# Nanobody mutants against an Algoriphagus DUF3892 protein

The target was a DUF3892 domain-containing protein from Algoriphagus.

Target sequence: MKRLRILCSKKLPKGTFEGDITHIGGVNGTGEKWNISVREAVEGINSGVFEFFVVEQFEEINVKVTGDIEKSLTALGQGYLHNLLLDLPDCP

Starting nanobody, numbered sequentially along the chain: QVQLVESGGGLVQAGGSLRLSCAASGFTVSTSAVGWYRQAPGKQRELVAAITDDGSAGYADFVEGRFTISRGNAKNTVYLQMNSLSVEDTAVYYCATDKDGNSLLNIPYWGQGTQVTVSS

Predicted complex (target, then binder):
Amino acid sequence: MKRLRILCSKKLPKGTFEGDITHIGGVNGTGEKWNISVREAVEGINSGVFEFFVVEQFEEINVKVTGDIEKSLTALGQGYLHNLLLDLPDCP
Amino acid sequence: QVQLVESGGGLVQAGGSLRLSCAASGFTVSTSAVGWYRQAPGKQRELVAAITDDGSAGYADFVEGRFTISRGNAKNTVYLQMNSLSVEDTAVYYCATDKDGNSLLNIPYWGQGTQVTVSS
């Protein structure tokens, strides 16, 4: 299983009220940039091929799949109120 | 140069088994992430199974314990053993790699595919 840090996210334009993230991205251990859709990320998480995390205040916060019919990615920081993926810079 | 060549597909009755092979050249499977993907007509290509550079294996939920991915390091080949096949498994099966030992996130290298057809 590959454990990967998410460094950026792509969000839908205005028109969705809550964190509609379409893509996540980062840099692998060899310096190569990666960018995948949420569908691909959910596939990887659910198959056990990938794990994703973000960092808050020196802690790794695991990314989880949430939702039933429409699956999405969530990383809840301290306080359990905010999806940290929304705070990431836009992917280039 | 990196090449992946799939083989072992064919026609099989439901309940049957096939073993797919992905012969690799231009990189070493023992230290690379290699995945099996499939695409049925009119559907998006989807992950079936992968073996990561650390040697751990992952499987899509629809596999339900029926398939096993493995590496034959002496032959530089990745295998997919498929058991208890059903009509829903009918697809072209591809192997794929990013060759650099990262996960299968940004895949530049794909094989040509091998057809698997499961009859009822």

All structures and binding effects were computed rather than measured, and may be mistaken.

## p.Asn102Ser and p.Leu105Val

The first mutant changed two residues in the binder's CDR3 loop. Asn102 had grazed target Lys2 and Thr30, while Leu105 had nestled among target Leu4, Trp34, Ile36 and Phe50. Modeling suggested that the binder lost affinity relative to the starting design, which remained the reference, meaning the best design so far. No reliable bound pose emerged. The shorter valine may have underfilled the hydrophobic patch, although the serine could also have contributed.

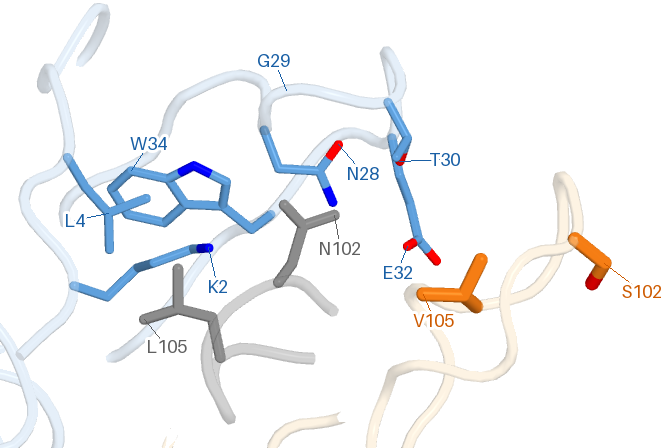
Binder p.Asn102Ser and p.Leu105Val overlaid on the reference pose, with old side chains gray, new ones orange, and target residues including Lys2, Leu4 and Trp34 blue. These views use one predicted model apiece and draw its polar contacts as dashes; only those that persist from model to model count as bonds in the text.

## p.Asn102Ser and p.Asn106Gln

The same serine was next paired with glutamine at CDR3 position 106, where asparagine had hydrogen-bonded to the backbone of target Lys33 and leaned on Trp34. The change seemed to hurt predicted binding, and the mutant could not be placed with confidence. Glutamine's extra methylene may have pushed the amide past its backbone partner, but neither mutation was tested alone.

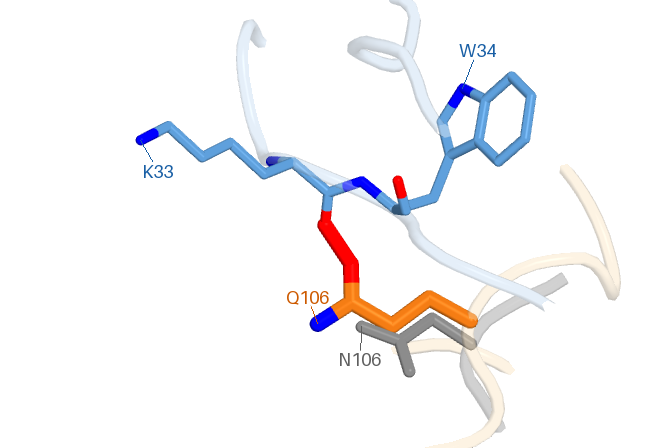
Binder p.Asn106Gln beside target Lys33 and Trp34.

## p.Asn106Phe

Here only binder Asn106, the partner of target Lys33 and Trp34, was replaced. Following p.Asn106Phe, the modelled complex showed impaired binding, and its geometry was uncertain. A phenyl ring can stack against tryptophan but cannot reproduce an amide's hydrogen bonds. Together with the glutamine mutant, this suggested that the position needed both polarity and a short reach.

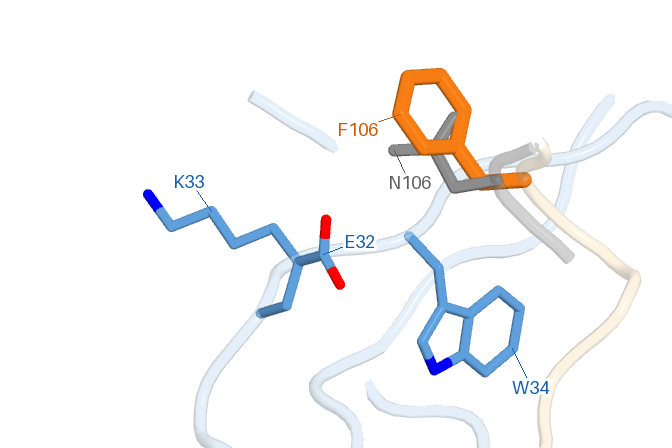
Binder p.Asn106Phe overlaid on the reference pose near target Glu32, Lys33 and Trp34.

## p.Leu104Arg

Leu104 in CDR3 had made only glancing contact with target Phe50. Relative to the reference, p.Leu104Arg made the nanobody a poorer predicted binder, with no dependable pose. Losing so light a contact hardly explained the result. Fitting a long, charged side chain beside a hydrophobic patch may have been the greater cost.

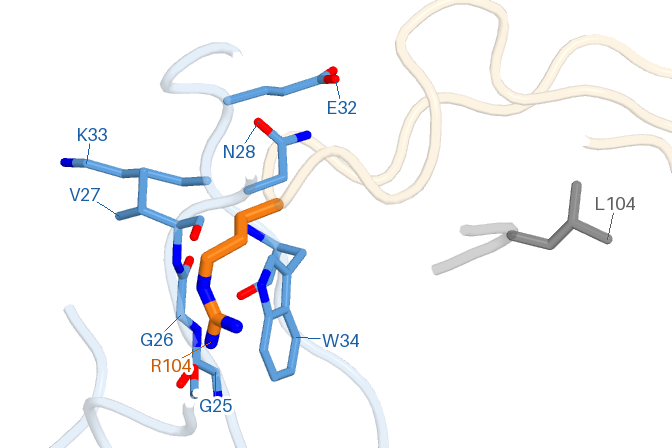
Binder p.Leu104Arg overlaid on the reference pose near target Arg5, Glu32 and Trp34.

## p.Thr52Phe and p.Gly58Val

These mutations added hydrophobic bulk to CDR2, where Thr52 had brushed target Met1 and Val49, and Gly58 had brushed target Ser47 and Val49. Compared with the reference, the pair produced looser predicted binding. The new contacts could not be established. Either the rigid ring or the branched valine might have crowded the surface around target Val49.

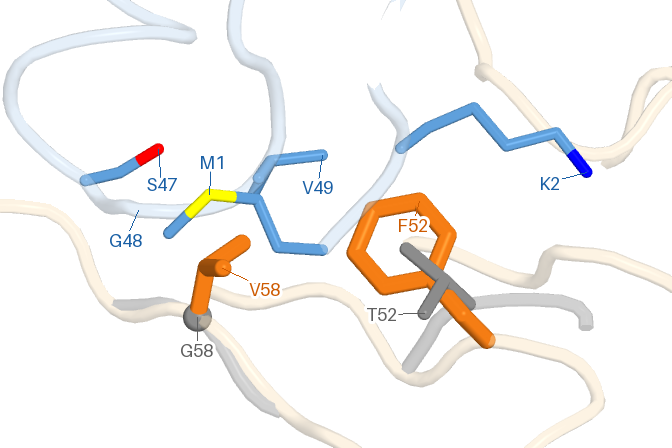
Binder p.Thr52Phe and p.Gly58Val overlaid on the reference pose near target Met1, Ser47 and Val49.

## p.Thr52Leu

Binder Thr52, at the edge of target Met1 and Val49, was now changed alone to leucine. Of the reference and this mutant, the better predicted binder was the mutant, which became the new reference. Leu52 settled against target Met1. A longer, nonpolar side chain probably suited methionine better than threonine's hydroxyl had, while demanding less room than phenylalanine.

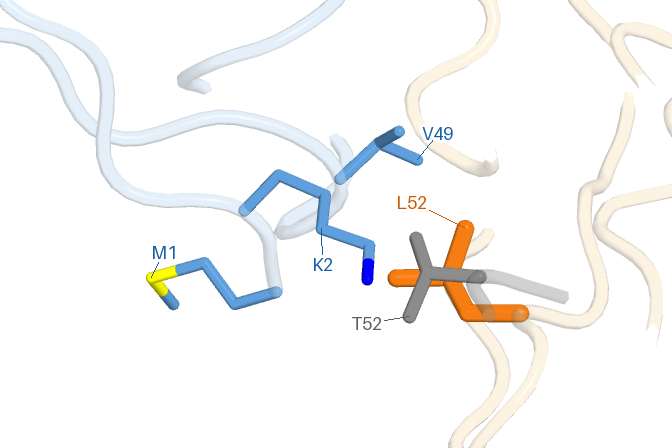
Binder p.Thr52Leu with target Met1, Lys2 and Val49.

## p.Gly58Ile and p.Ser103Gly

Gly58 in CDR2 had lightly touched target Ser47 and Val49, and Ser103 in CDR3 had rested against target Lys2. Modeling suggested that, upon these mutations, the binder lost a great deal of affinity. No convincing pose was found. Isoleucine, like valine, branches close to the backbone and may have fitted poorly at 58, while glycine at 103 may have removed a contact and loosened the loop.

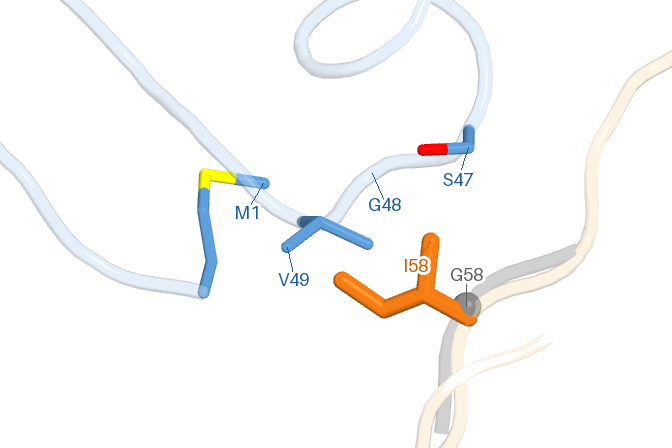
Binder p.Gly58Ile overlaid on the reference pose near target Ser47, Gly48 and Val49.

## p.Gly101Arg and p.Leu105Ile

In CDR3, Gly101 had lacked a steady target contact, whereas Leu105 had occupied the patch formed by target Leu4, Trp34, Ile36 and Phe50. The double change seemed to hurt predicted binding badly and left the pose unresolved. Arginine may have disturbed a turn that depended on glycine's flexibility, but this mutant could not separate that from the effect of isoleucine.

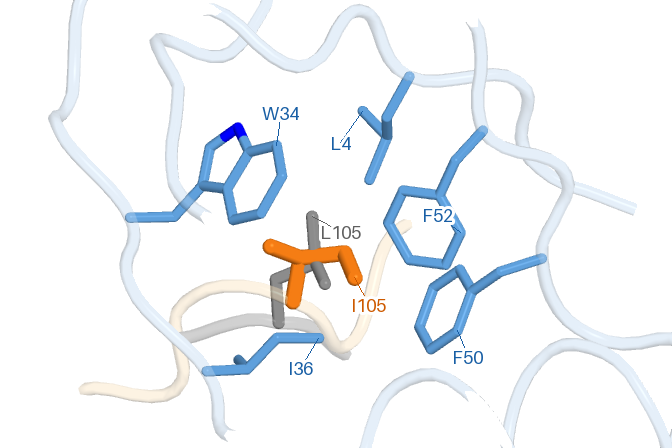
Binder p.Leu105Ile among target Leu4, Trp34, Ile36, Phe50 and Phe52.

## p.Asn102Gly and p.Leu105Ile

Isoleucine again replaced binder Leu105 in the hydrophobic patch, this time with glycine replacing Asn102, which had shared a backbone hydrogen bond with target Lys2. Following these mutations, the modelled complex showed improved binding, and both were carried forward.

Gly102 made no steady contact, while Ile105 kept leucine's partners and also reached target Phe52. Its branching may have fitted the patch better, and glycine may have relaxed the loop, so neither earned sole credit. The contrast with the preceding mutant pointed to Arg101 as the likelier problem there.

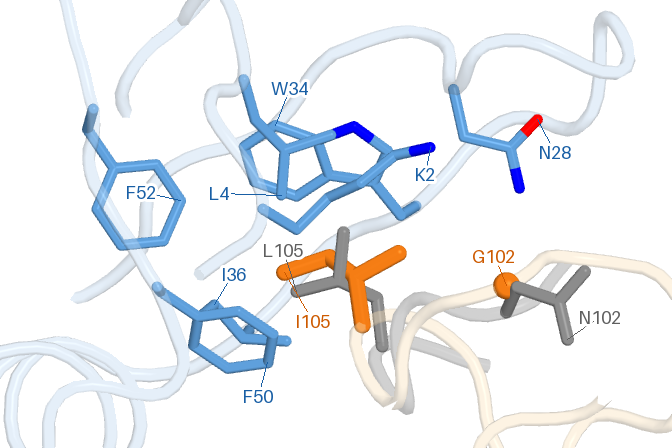
Binder p.Asn102Gly and p.Leu105Ile with target Lys2, Leu4, Trp34, Phe50 and Phe52.

## p.Ala50Phe and p.Ile105Val

Ala50 in CDR2 had skimmed target Val49, and binder Ile105 had contacted target Leu4, Trp34, Ile36, Phe50 and Phe52. Relative to the reference, the mutations made the nanobody a far poorer predicted binder, without a trustworthy pose. Phenylalanine may have needed more room than alanine left, and valine, one carbon smaller than isoleucine, may have opened a gap in the patch.

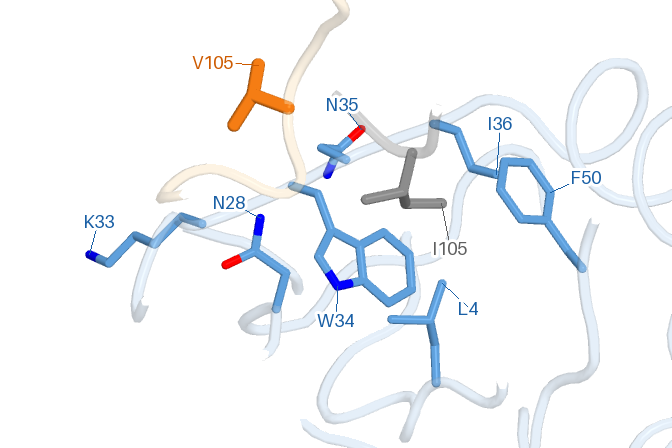
Binder p.Ile105Val overlaid on the reference pose near target Leu4, Trp34, Ile36 and Phe50.

## p.Asp98Gln and p.Ile105Met

Asp98 in CDR3 had lain near the like charge of target Glu32, while binder Ile105 had filled the hydrophobic patch. Compared with the reference, this pair produced much looser predicted binding, and the contacts could not be assigned. Neutralizing the aspartate might have eased repulsion, but any such benefit was apparently outweighed.

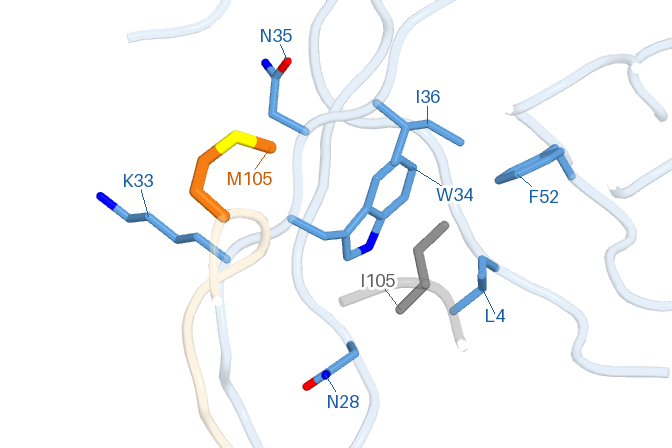
Binder p.Ile105Met overlaid on the reference pose near target Leu4, Trp34, Ile36 and Phe52.

## p.Ile105Met

This mutant changed only binder Ile105, seated against target Trp34 and its hydrophobic neighbors. Of the two designs, the better predicted binder was the reference, by a wide margin. The mutant had no well-defined pose. Methionine alone was thus enough for a large predicted loss, perhaps because its flexible, unbranched chain matched the patch poorly despite being nonpolar.

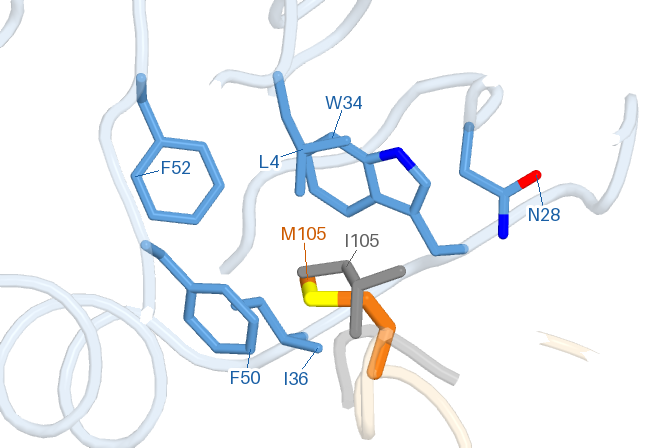
Binder p.Ile105Met among target Leu4, Trp34, Ile36, Phe50 and Phe52.

## p.Tyr59Asn

Tyr59 in CDR2 had formed a backbone-to-backbone hydrogen bond with target Ser47. Modeling suggested that, upon p.Tyr59Asn, the binder lost much of its affinity. Asn59 only grazed target Asn46 and Ser47, and the binder's framework Leu47 lost its packing against target Glu43. Since asparagine offers the same backbone atoms, the tyrosine ring had probably acted indirectly, holding this part of the nanobody in shape.

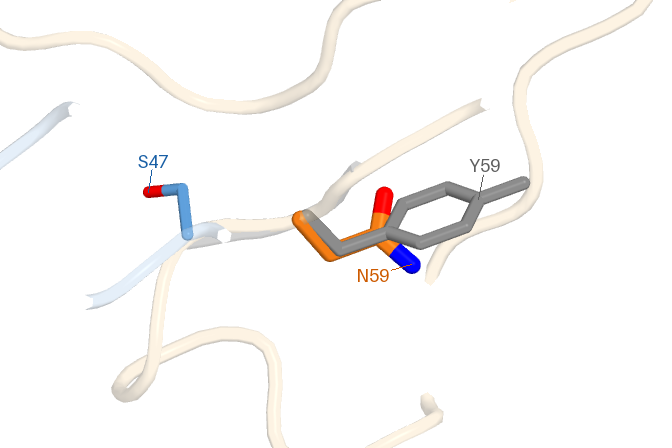
Binder p.Tyr59Asn beside target Ser47.

## p.Tyr59Thr and p.Asn106Tyr

Both replaced binder residues had hydrogen-bonded to the target's backbone, Tyr59 at Ser47 and Asn106 at Lys33. The change seemed to hurt predicted binding severely, and no pose could be trusted. The result echoed the single mutants that had removed the ring at 59 or introduced one at 106, so either mutation, or both, could have been responsible.

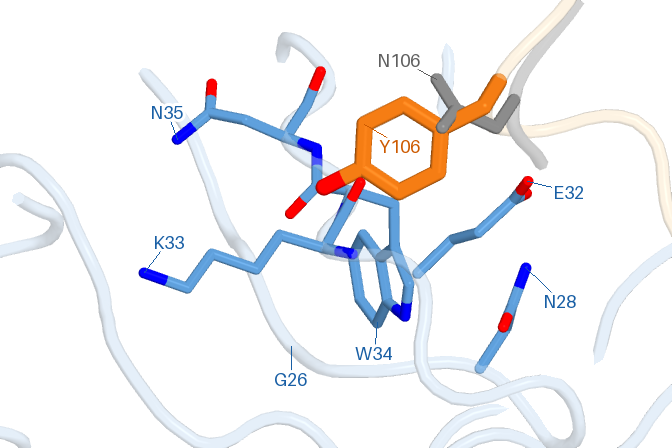
Binder p.Asn106Tyr overlaid on the reference pose near target Glu32, Lys33 and Trp34.

## p.Gly58Asn and p.Pro108Ala

Gly58 in CDR2 had sat just within reach of target Ser47 and Val49, and Pro108 in CDR3 had made no lasting target contact. Relative to the reference, the pair made the nanobody a better predicted binder, and this mutant became the reference.

Asn58 lay against target Val49, as binder Leu47 and Leu52 now did too. Ala108 had no steady partner, but binder Lys99 gained a salt bridge to target Glu32. Binder Tyr59 lost its backbone bond to target Ser47, and binder Ser103 no longer rested on target Lys2. These scattered changes suggested that the interface had resettled, through added contact at 58, greater loop freedom without proline, or both.

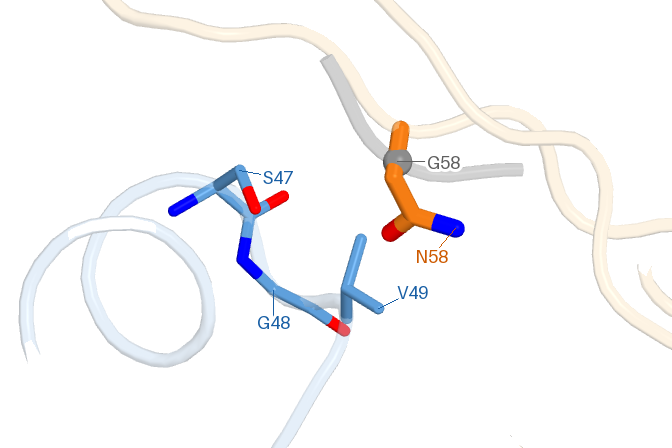
Binder p.Gly58Asn with target Ser47, Gly48 and Val49.

## p.Ser103Asp and p.Ile105Trp

In the reference's CDR3, Ser103 had no regular partner, while Ile105 still engaged target Leu4, Trp34, Ile36, Phe50 and Phe52. By comparison, the mutations produced far looser predicted binding and an uncertain pose. Tryptophan was plausibly too large for the patch, although another negative charge in an already acidic loop may also have mattered.

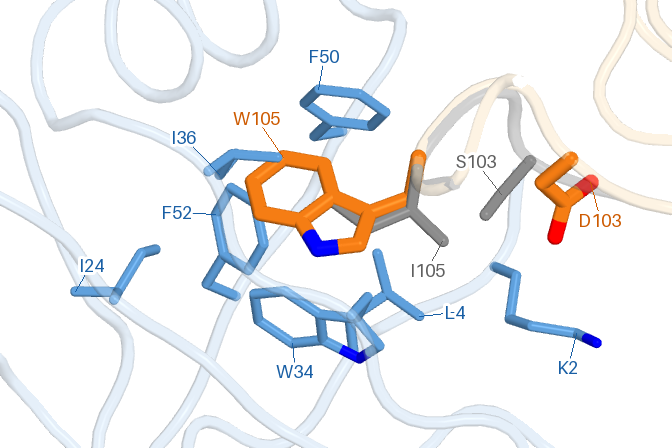
Binder p.Ser103Asp and p.Ile105Trp overlaid on the reference pose near target Lys2, Leu4, Trp34 and Phe50.

## p.Ile105Leu and p.Asn106Phe

Binder Ile105 had held the hydrophobic patch, and its neighbor Asn106 had bonded to the backbone of target Lys33 while touching Trp34. Of the reference and the mutant, the reference was by far the better predicted binder. The mutant could not be positioned reliably. Phenylalanine at 106 had already been unfavorable alone, making it a likely cause, and the return to leucine may have added to the loss.

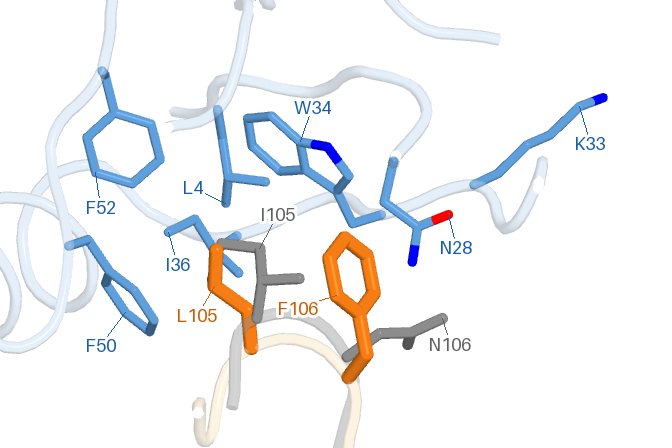
Binder p.Ile105Leu and p.Asn106Phe with target Lys33, Trp34, Phe50 and Phe52.

## p.Asp54Gly and p.Ile105Val

Asp54 in CDR2 had hydrogen-bonded to the backbone of target Met1, and Ile105 had tied CDR3 to the hydrophobic patch. Modeling suggested that, upon these mutations, the binder's affinity fell steeply, so the reference stood. No credible pose was obtained. Losing the aspartate side chain while shortening the isoleucine may have weakened two separate attachment points.

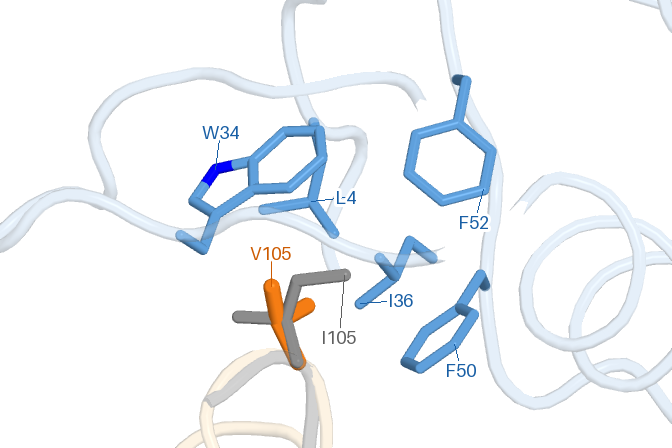
Binder p.Ile105Val overlaid on the reference pose near target Leu4, Trp34, Ile36, Phe50 and Phe52.

## The design with p.Thr52Leu, p.Gly58Asn, p.Asn102Gly, p.Leu105Ile and p.Pro108Ala

The best design overall carried these five mutations. It was predicted to bind far better than the starting nanobody, with moderate confidence in the modelled interface.

Final sequence: QVQLVESGGGLVQAGGSLRLSCAASGFTVSTSAVGWYRQAPGKQRELVAAILDDGSANYADFVEGRFTISRGNAKNTVYLQMNSLSVEDTAVYYCATDKDGGSLINIAYWGQGTQVTVSS

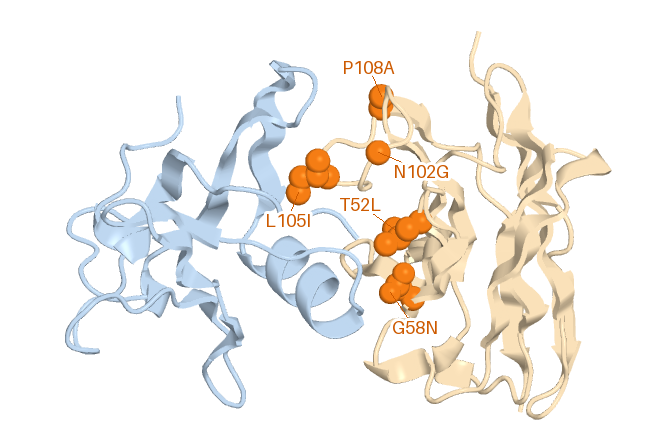
The whole final complex, with the target pale blue, the binder pale orange, and side chains that differed from the start as orange spheres.

## What the predictions favored

In CDR3, the predictions favored isoleucine at 105 against target Leu4, Trp34, Ile36, Phe50 and Phe52, followed by a short amide, Asn106, bonded to the backbone of target Lys33. Binder Lys99 supplied a positive charge for target Glu32, and binder Asp100 hydrogen-bonded to target Thr30. Small residues at 102 and 108 accompanied predicted gains, though neither was tested alone.

In CDR2, they favored moderately sized side chains, Leu52 against target Met1 and Val49 and Asn58 against target Val49, with Asp54 bonding to the target's backbone and tyrosine kept at 59. The framework also took part: Gln44 and Arg45 hydrogen-bonded to target Arg39, and Leu47 engaged target Glu43 and Val49.

The clearest binder residues to avoid, each unfavorable alone, were methionine at 105, phenylalanine at 106, arginine at 104 and asparagine at 59. Valine or tryptophan at 105, phenylalanine at 50 or 52, valine or isoleucine at 58, and arginine at 101 appeared only in unfavorable pairs, so the evidence against them was weaker. Overall, the predictions favored a close match of side-chain shape, supported by hydrogen bonds to the target's backbone, over simply adding hydrophobic bulk.